The target is a DnaA N-terminal domain-containing protein from Oceanobacillus.

Target sequence: MGIWQKVLEKISYQISKPSFDTWFKKTTAEFVEDALTVYSSSEFTIDWLKEKYSTLIAESVKEVTGEDYSIHFEVTEENEKLASIFPNAYFESSPNDTDSISRLERKIDRLEQKIQQLINVKRLDERAEQLEERISKLEEKVK

Starting minibinder: GLQAQLDEAERKYRRAREKYWQAQQALAQAARLERARGSLSPGEQPITEVHEQLADALFALIMALMGRIFNLRRAIRRQRRRQGLS

Predicted complex (target, then binder):
């Protein structure tokens, strides 16, 4: 198992499986002297890793190697087209791409509303538990 | 115009990325709680399930927006070449 694969294993325990599969699973890396370069075929993946995961990567590399590395990110030349990384439906779809985006936006709005609804139910259940505790304490005082 | 469409797509992309990050953070927190306790409470389980669906939908939206941004940037470059702009 190469060093980068050991680093990826460490990272996989620190984040959700969907996040790992999305952002890390298809990456490669090169270690040269005191530098590590992380490669992906997607510019968007590289921007995301740099913005959100650069600290996690640095920490995980230090855990595996015992050394501090300068972390760099590069887009590989092997994927000059987004279609090779993503399903053709996302990048070669019909003139109705705005319709697909709109449908996803509506679905996201419904899911966000559902989350708020579930949070409200949980809060009400917690308040009911607090009231039951108050009643129980009052009943204990009444002999 | 094309530039206005690109600006809108880029704004939506940045917002979708932040929402996706927030959903993933919620899922990571639920996973930590589940490991510590062995299970999630009845109030926590359905919230986690919807966050999973939300993260999936946000990922699909991010991918669609990336494709649209790519196409818009290409279209703008082609328009600028025809007009002698760089």
């Amino acid at each position: 198992m190469g060093i980068w694969q050991k680093v990826l294993e460490k990272i996989s325990y620190q984040i959700s499986k969907p996040s790992f599969d999305t952002w890390f699973k298809k990456t490669t890396a090169e270690f040269v002297e005191d530098a590590l370069t992380v490669y992906s075929s997607s510019e968007f993946t590289i921007d995301w890793l740099k913005e959100k995961y650069s600290t996690l990567i640095a920490e995980s590399v230090k855990e595996v190697t015992g050394e501090d590395y300068s972390i760099h990110f590069e887009v590989t030349e092997e994927n000059e087209k987004l279609a090779s990384i993503f399903p053709n439906a996302y990048f070669e779809s019909s003139p109705n791409d705005t319709d697909s985006i709109s449908r996803l936006e509506r679905k996201i709005d419904r899911l966000e509303q559902k989350i708020q609804q579930l949070i409200n139910v949980k809060r009400l259940d917690e308040r009911a538990e607090q009231l039951e505790e108050r009643i129980s304490k009052l009943e204990e005082k009444v002999k | 115009g094309l530039q206005a469409q690109l600006d809108e797509a880029e704004r939506k992309y940045r917002r979708a990325r932040e929402k996706y990050w927030q959903a993933q953070q919620a899922l990571a927190q639920a996973a930590r709680l589940e490991r510590a306790r062995g299970s999630l409470s009845p109030g926590e389980q359905p919230i986690t399930e919807v966050h999973e669906q939300l993260a999936d939908a946000l990922f699909a939206l991010i991918m669609a927006l990336m494709g649209r941004i790519f196409n818009l940037r290409r279209a703008i470059r082609r328009q600028r070449r025809r007009q002698g702009l760089s």

All structures and binding effects described here were computed, and none has been tested by experiment.

## Mutant 1: G43D/G67A

The binder's Gly43, in a loop, grazed target Lys122, while Gly67, in helix 2, grazed target Phe91. Swapping both left predicted binding about the same, and the starting design remained the reference. Asp43 rested against Lys122, and Ala67 against target Leu82 and Phe91, but this extra contact apparently counted for little.

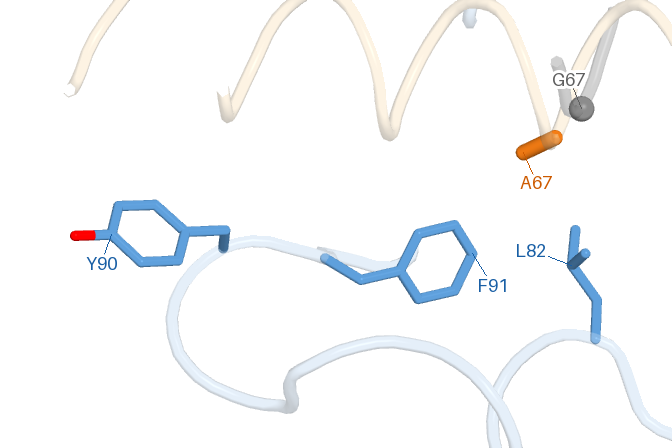
G67A near target Leu82, Tyr90 and Phe91, with the old side chain in gray, the new one in orange and target residues in blue. In every panel, a dashed line is a polar contact in that particular model; the text goes by what most predictions agree on, which may be fewer bonds.

## Mutant 2: A57V/M66R

Both swaps were in helix 2, where Ala57 touched target Lys107 and Ile108, and Met66 touched target Phe44 and Phe86. The pair gave a predicted gain and became the reference.

Val57 reached further over the target's hydrophobic helical face, adding Leu104 and Leu111. Arg66 kept Phe44 but let go of Phe86. In helix 1, binder Tyr20 gained a hydrogen bond to target Trp23, Ala28 met target Ile15, and Arg32 bonded to the backbone of target Gln14, while binder Tyr13 left Phe44. This mutant alone could not show which swap mattered.

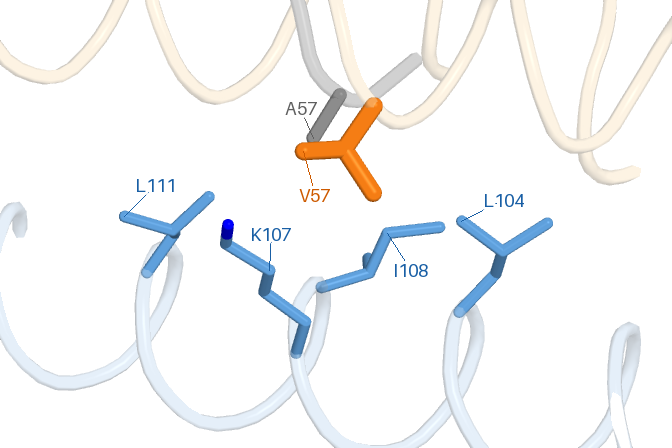
A57V with target Leu104, Lys107, Ile108 and Leu111.

## Mutant 3: R17K/I47V

Arg17, in helix 1, lay against target Trp48 and formed a salt bridge with target Glu51. Ile47, in helix 2, touched target Leu118 and Ile119. The double mutant came out behind in the prediction and was dropped.

Lys17 kept arginine's contacts, whereas the shorter Val47 no longer reached Ile119, and binder Arg32 stopped leaning on target Gln14. Lost hydrophobic contact is a plausible cause, though the swaps were not separated.

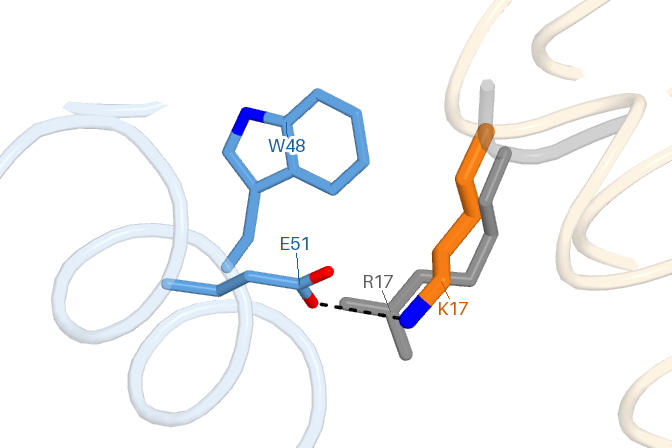
R17K with target Trp48 and Glu51.

## Mutant 4: V57A

This swap restored alanine where Val57 had been touching target Leu104, Lys107, Ile108 and Leu111. The model saw little difference in binding, so the reference kept valine. Ala57 touched only Ile108. Since Arg66 was still present, the earlier gain probably owed more to M66R, although the contacts at position 66 did not explain why.

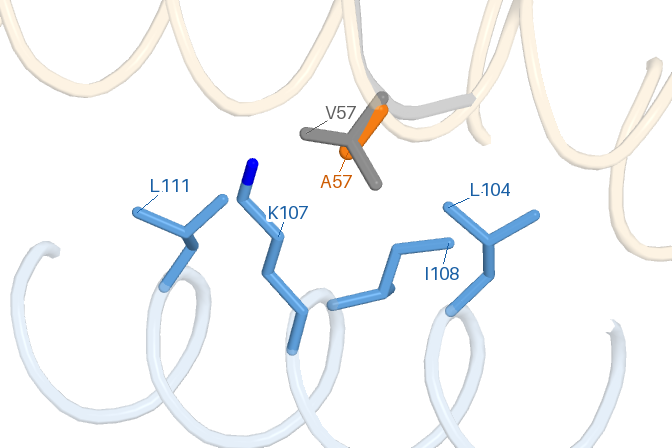
V57A with target Leu104, Lys107, Ile108 and Leu111.

## Mutant 5: A28R/L54F

Ala28, in helix 1, sat against target Ile15. Leu54, in helix 2, nestled among target Ile108, Leu111, Glu112 and Ile115. Together the swaps caused a large predicted loss and were discarded.

Phe54 kept the same neighbors and Arg28 lay against target Ser16, but the binder shifted on the target. Hydrogen bonds from binder Tyr20, Gln24 and Arg32 to target Trp23, Ser19 and Gln14, respectively, disappeared. Either larger side chain might have pushed the surfaces out of register.

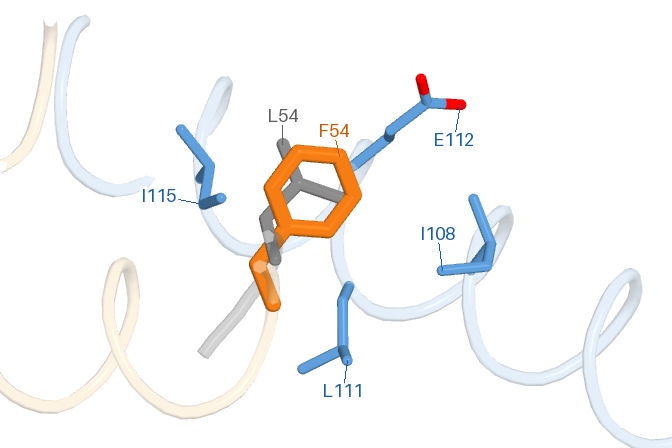
L54F with target Ile108, Leu111, Glu112 and Ile115.

## Mutant 6: A28M/L61W

Ala28, next to target Ile15, was swapped along with Leu61, which lay in helix 2 against target Ile101, Leu104, Glu105 and Ile108. By the model, this mutant was less likely to bind, and the reference stood.

Trp61 hydrogen-bonded to Glu105 but lost Ile101, and Met28 only brushed Ile15. Binder Tyr13 regained target Phe44, while Arg32 lost target Gln14 and Arg35 lost its bond to the backbone of target Tyr13. Added bulk at either site may have spoiled the fit.

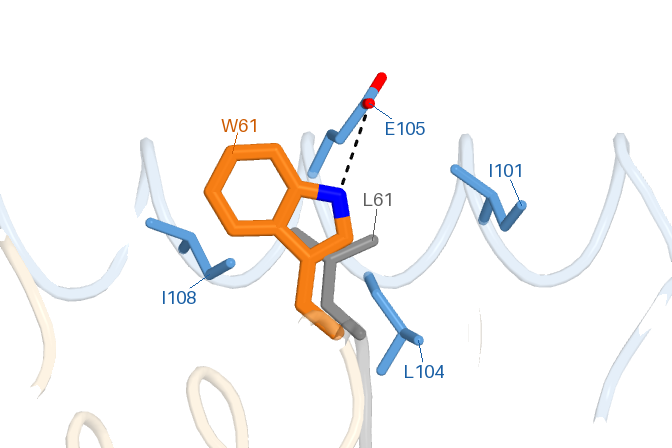
L61W with target Ile101, Leu104, Glu105 and Ile108.

## Mutant 7: I47R

Here Ile47, the binder's contact with target Leu118 and Ile119, was changed alone. Predicted binding was weaker, and isoleucine stayed.

Arg47 gave up both partners and put its positive charge near target Lys122. Nearby, binder Pro46 lost target Leu118 and Val50 lost target Leu111. Repulsion and poorer hydrophobic packing probably outweighed new hydrogen bonds from binder Gln24 to target Ser16 and from Arg68 to target Thr98.

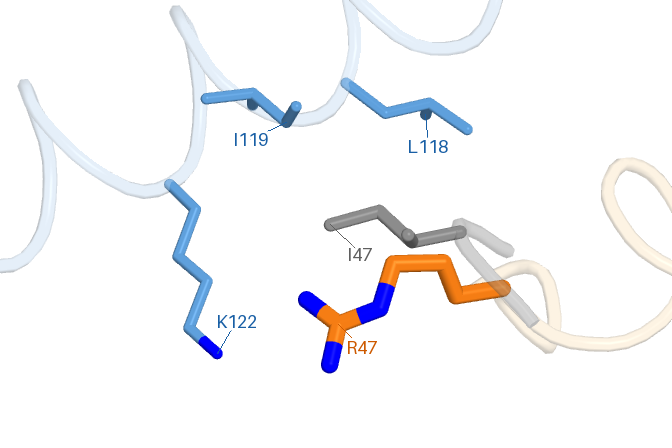
I47R with target Leu118, Ile119 and Lys122.

## Mutant 8: R17E

This swap reversed the charge of Arg17, which lay on target Trp48 and paired with target Glu51. It was predicted to diminish binding and was not kept.

Glu17 could not form that salt bridge and scarcely reached Trp48. Further along helix 1, Ala28 and Arg32 came away from target Ile15 and Gln14. An acid seems poorly suited to a site beside the target's own glutamate.

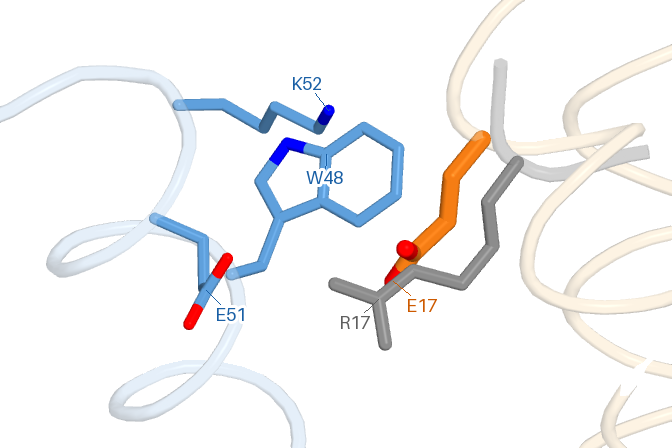
R17E with target Trp48, Glu51 and Lys52.

## Mutant 9: H51V

The binder's His51, in helix 2, touched target Ile115. With valine there, predicted binding was essentially unchanged, and the reference stayed as it was. Val51 made the same contact, suggesting that the imidazole offered nothing a small hydrophobic group could not supply.

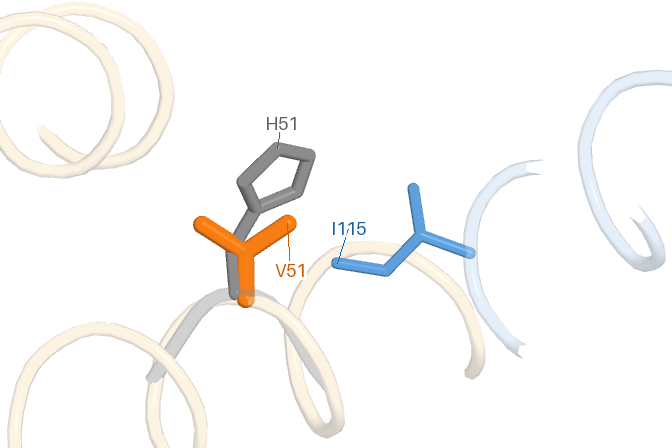
H51V with target Ile115.

## Mutant 10: R32K

Arg32, in helix 1, leaned on target Gln14 and hydrogen-bonded to its backbone. The lysine mutant came out about level in the prediction and was not adopted. Lys32 still lay against Gln14 but made no hydrogen bond, so that bond appeared dispensable when a long, basic side chain remained.

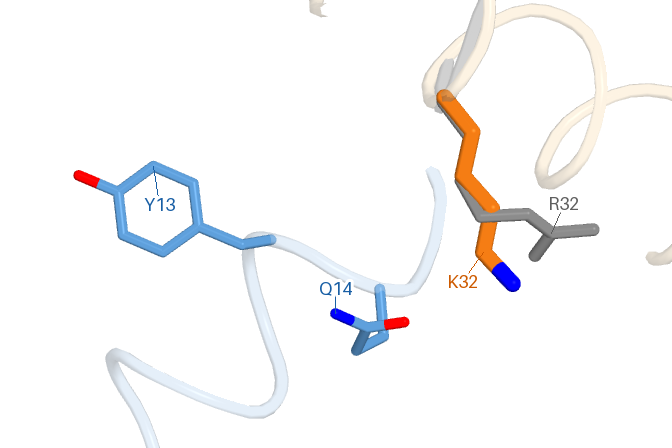
R32K with target Tyr13 and Gln14.

## Mutant 11: L27E/R32M

Leu27, in helix 1, had only a glancing contact with target Ser16, while Arg32 held target Gln14. The result was a predicted loss, so neither swap went forward.

Glu27 hydrogen-bonded to Ser16, but Met32 found no lasting partner. Binder Ala28 and Pro46 also lost target Ile15 and Leu118. Leaving Gln14 entirely, which lysine had avoided, may have been the cost, though Glu27 could share the blame.

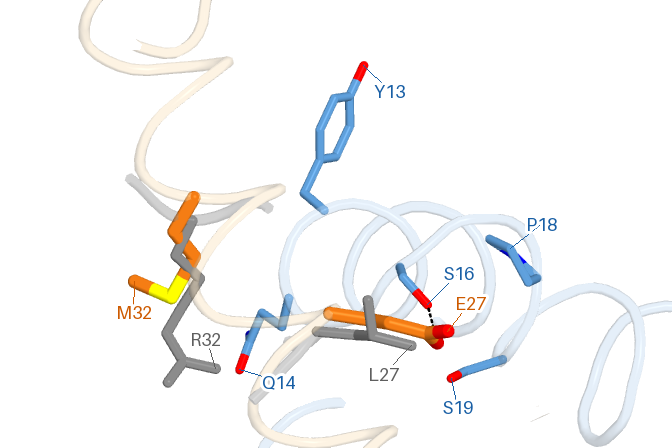
L27E/R32M with target Tyr13, Gln14, Ser16, Pro18 and Ser19.

## Mutant 12: R17W

An aromatic residue replaced Arg17, the partner of target Trp48 and Glu51. The model made this mutant less likely to bind, and arginine was retained.

Trp17 settled among target Trp23, Phe44 and Trp48, but the salt bridge was gone, as was binder Arg32's hold on target Gln14. Taken with R17E, this suggested that a positive charge facing Glu51 was worth more than broader aromatic contact.

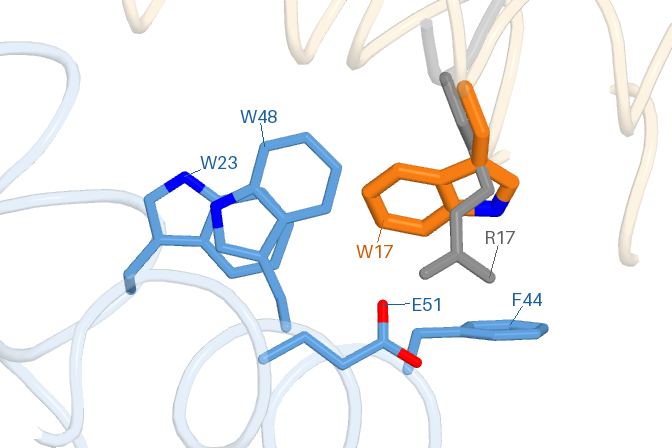
R17W with target Trp23, Phe44, Trp48 and Glu51.

## Mutant 13: R35E/F70V

Arg35, in helix 1, hydrogen-bonded to the backbone of target Ser12, Tyr13 and Ile15 and lay against the Tyr13 residue. Phe70, in helix 2, had no persistent contact with the target. The pair fell behind in the prediction and was set aside.

Neither new residue engaged the target. Binder Ala28 and Arg32 lost their partners too, although binder Tyr13 regained target Phe44. R35E was the likelier cause, since arginine can donate hydrogen bonds to the carbonyls exposed at a helix end and glutamate cannot. An effect of F70V on the binder's fold could not be excluded.

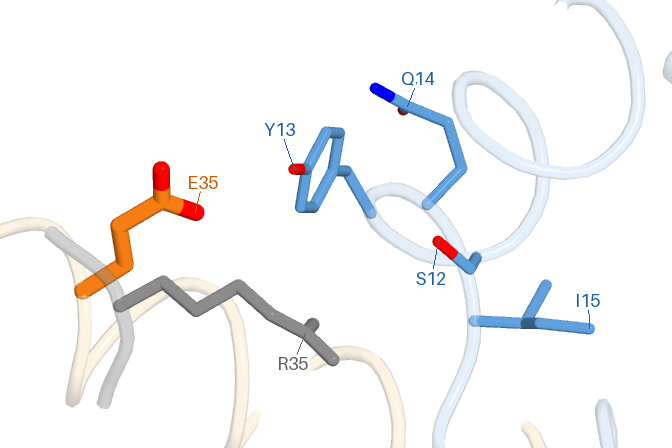
R35E with target Ser12, Tyr13, Gln14 and Ile15.

## Mutant 14: A28D

Ala28, resting on target Ile15, was now swapped by itself. Aspartate was predicted to boost binding, and this mutant became the reference.

Asp28 kept the Ile15 contact and added hydrogen bonds to the backbone and side chain of target Ser16 and to target Ser19. Binder Gln24 also took over from Tyr20 in bonding to target Trp23. A short carboxylate can accept hydrogen bonds from both backbone amides and serine hydroxyls, which probably suited this loop leading into a target helix. The longer arginine and methionine, tried only in pairs, had made no such bonds.

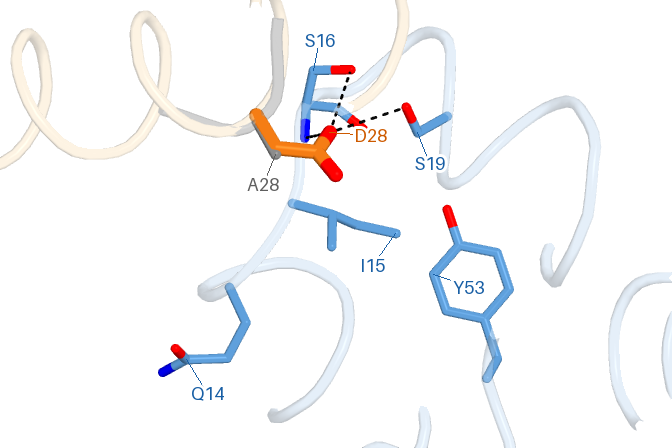
A28D with target Gln14, Ile15, Ser16, Ser19 and Tyr53.

## Mutant 15: V50A/Q53E

In helix 2, Val50 touched target Leu111, Lys114 and Ile115, and Gln53 touched Leu111. The swaps brought no clear predicted gain or loss, and the reference held.

Ala50 retained only Ile115, while Glu53 stayed on Leu111 and formed a salt bridge with target Lys107. The effects might have canceled, or both might have been small.

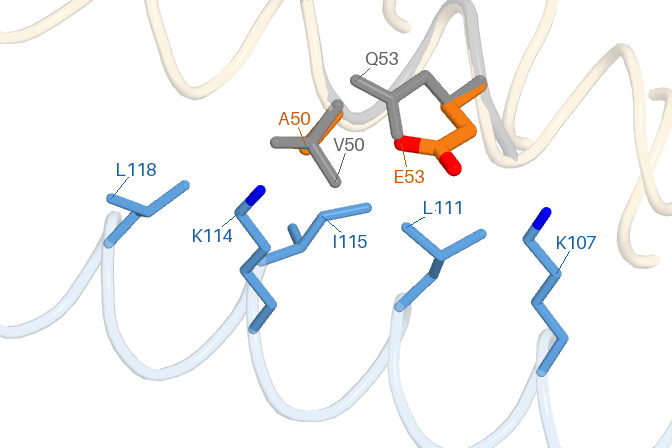
V50A/Q53E with target Lys107, Leu111, Lys114, Ile115 and Leu118.

## Mutant 16: Q53E

Gln53, beside target Leu111, was next changed with Val50 left in place. Predicted binding hardly moved, so glutamine remained.

Glu53 again touched Leu111 and paired with target Lys107. The salt bridge may have done little more than repay the cost of stripping water from the charges. By comparison with the previous mutant, V50A also seemed to cost little.

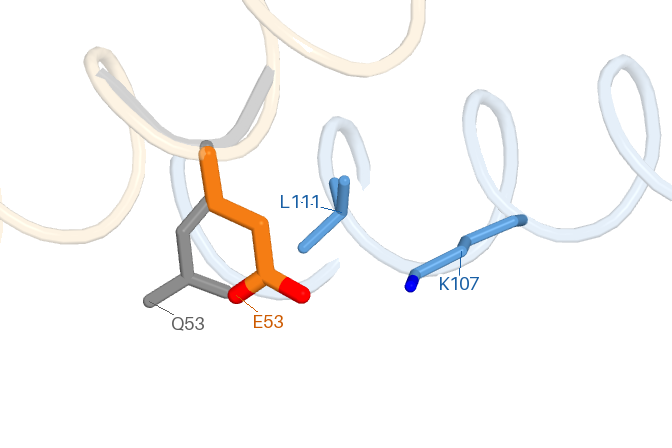
Q53E with target Lys107 and Leu111.

## Mutant 17: E10K/G67A

Neither Glu10, in helix 1, nor Gly67, in helix 2, had a stable contact with the target in the reference. The mutant was about as likely to bind, by the model, and was not taken up. Lys10 stayed clear of the target and Ala67 only skimmed target Phe86, consistent with both sites being peripheral.

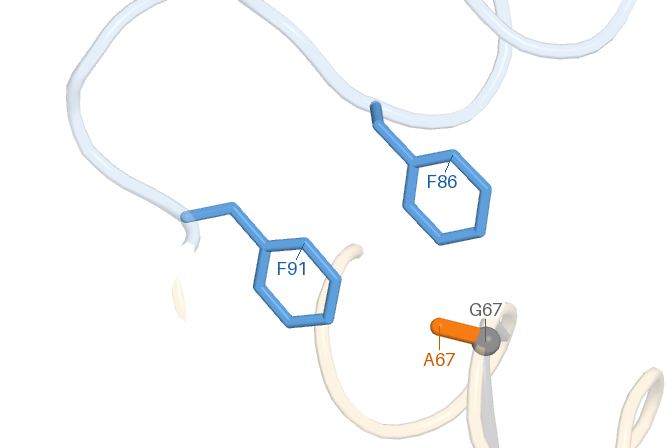
G67A with target Phe86 and Phe91.

## What the target favors

The best design was mutant 14, carrying A28D/A57V/M66R. It came out far ahead of the starting design in the prediction, with a confidently modeled interface.

Final sequence: GLQAQLDEAERKYRRAREKYWQAQQALDQAARLERARGSLSPGEQPITEVHEQLADVLFALIMALRGRIFNLRRAIRRQRRRQGLS

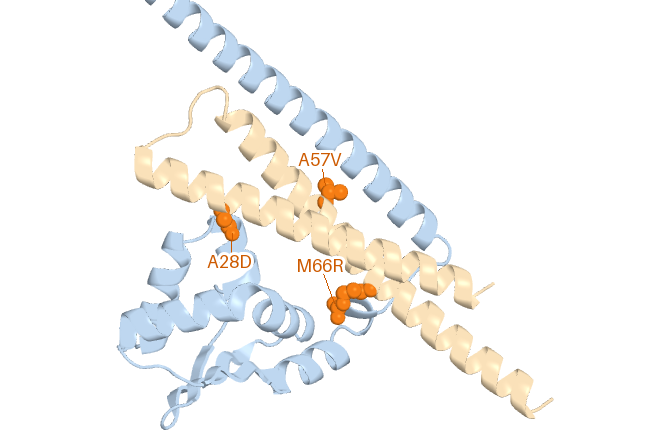
The final complex, with the target in pale blue, the binder in pale orange and side chains that differ from the start as orange spheres.

On binder helix 1, the predictions favor polar side chains matched to their partners. Asp28 served target Ser16 and Ser19, while Arg35 addressed the backbone around target Tyr13. Arginine or lysine suited position 32, beside target Gln14. Position 17 appeared to need a positive charge facing target Glu51, and both glutamate and tryptophan were disfavored there. Binder Tyr20 and Trp21 lay against target Trp48, and Lys12 and Lys19 paired with target Glu105 and Glu112, but these were never varied.

On helix 2, the predictions favor keeping medium-sized aliphatic residues, notably Ile47, Leu54 and Leu61, along the target's hydrophobic stripe from Ile101 to Ile119. Arginine was preferred to methionine at position 66, beside target Phe44, for reasons the contacts left unclear. Binder positions 50, 51, 53 and 57 tolerated the modest changes tried.

A positive charge at binder position 47, near target Lys122, is best avoided. The predictions also argue against large side chains at 28, 54 and 61 and an acid at 35, although those were tried only in paired swaps.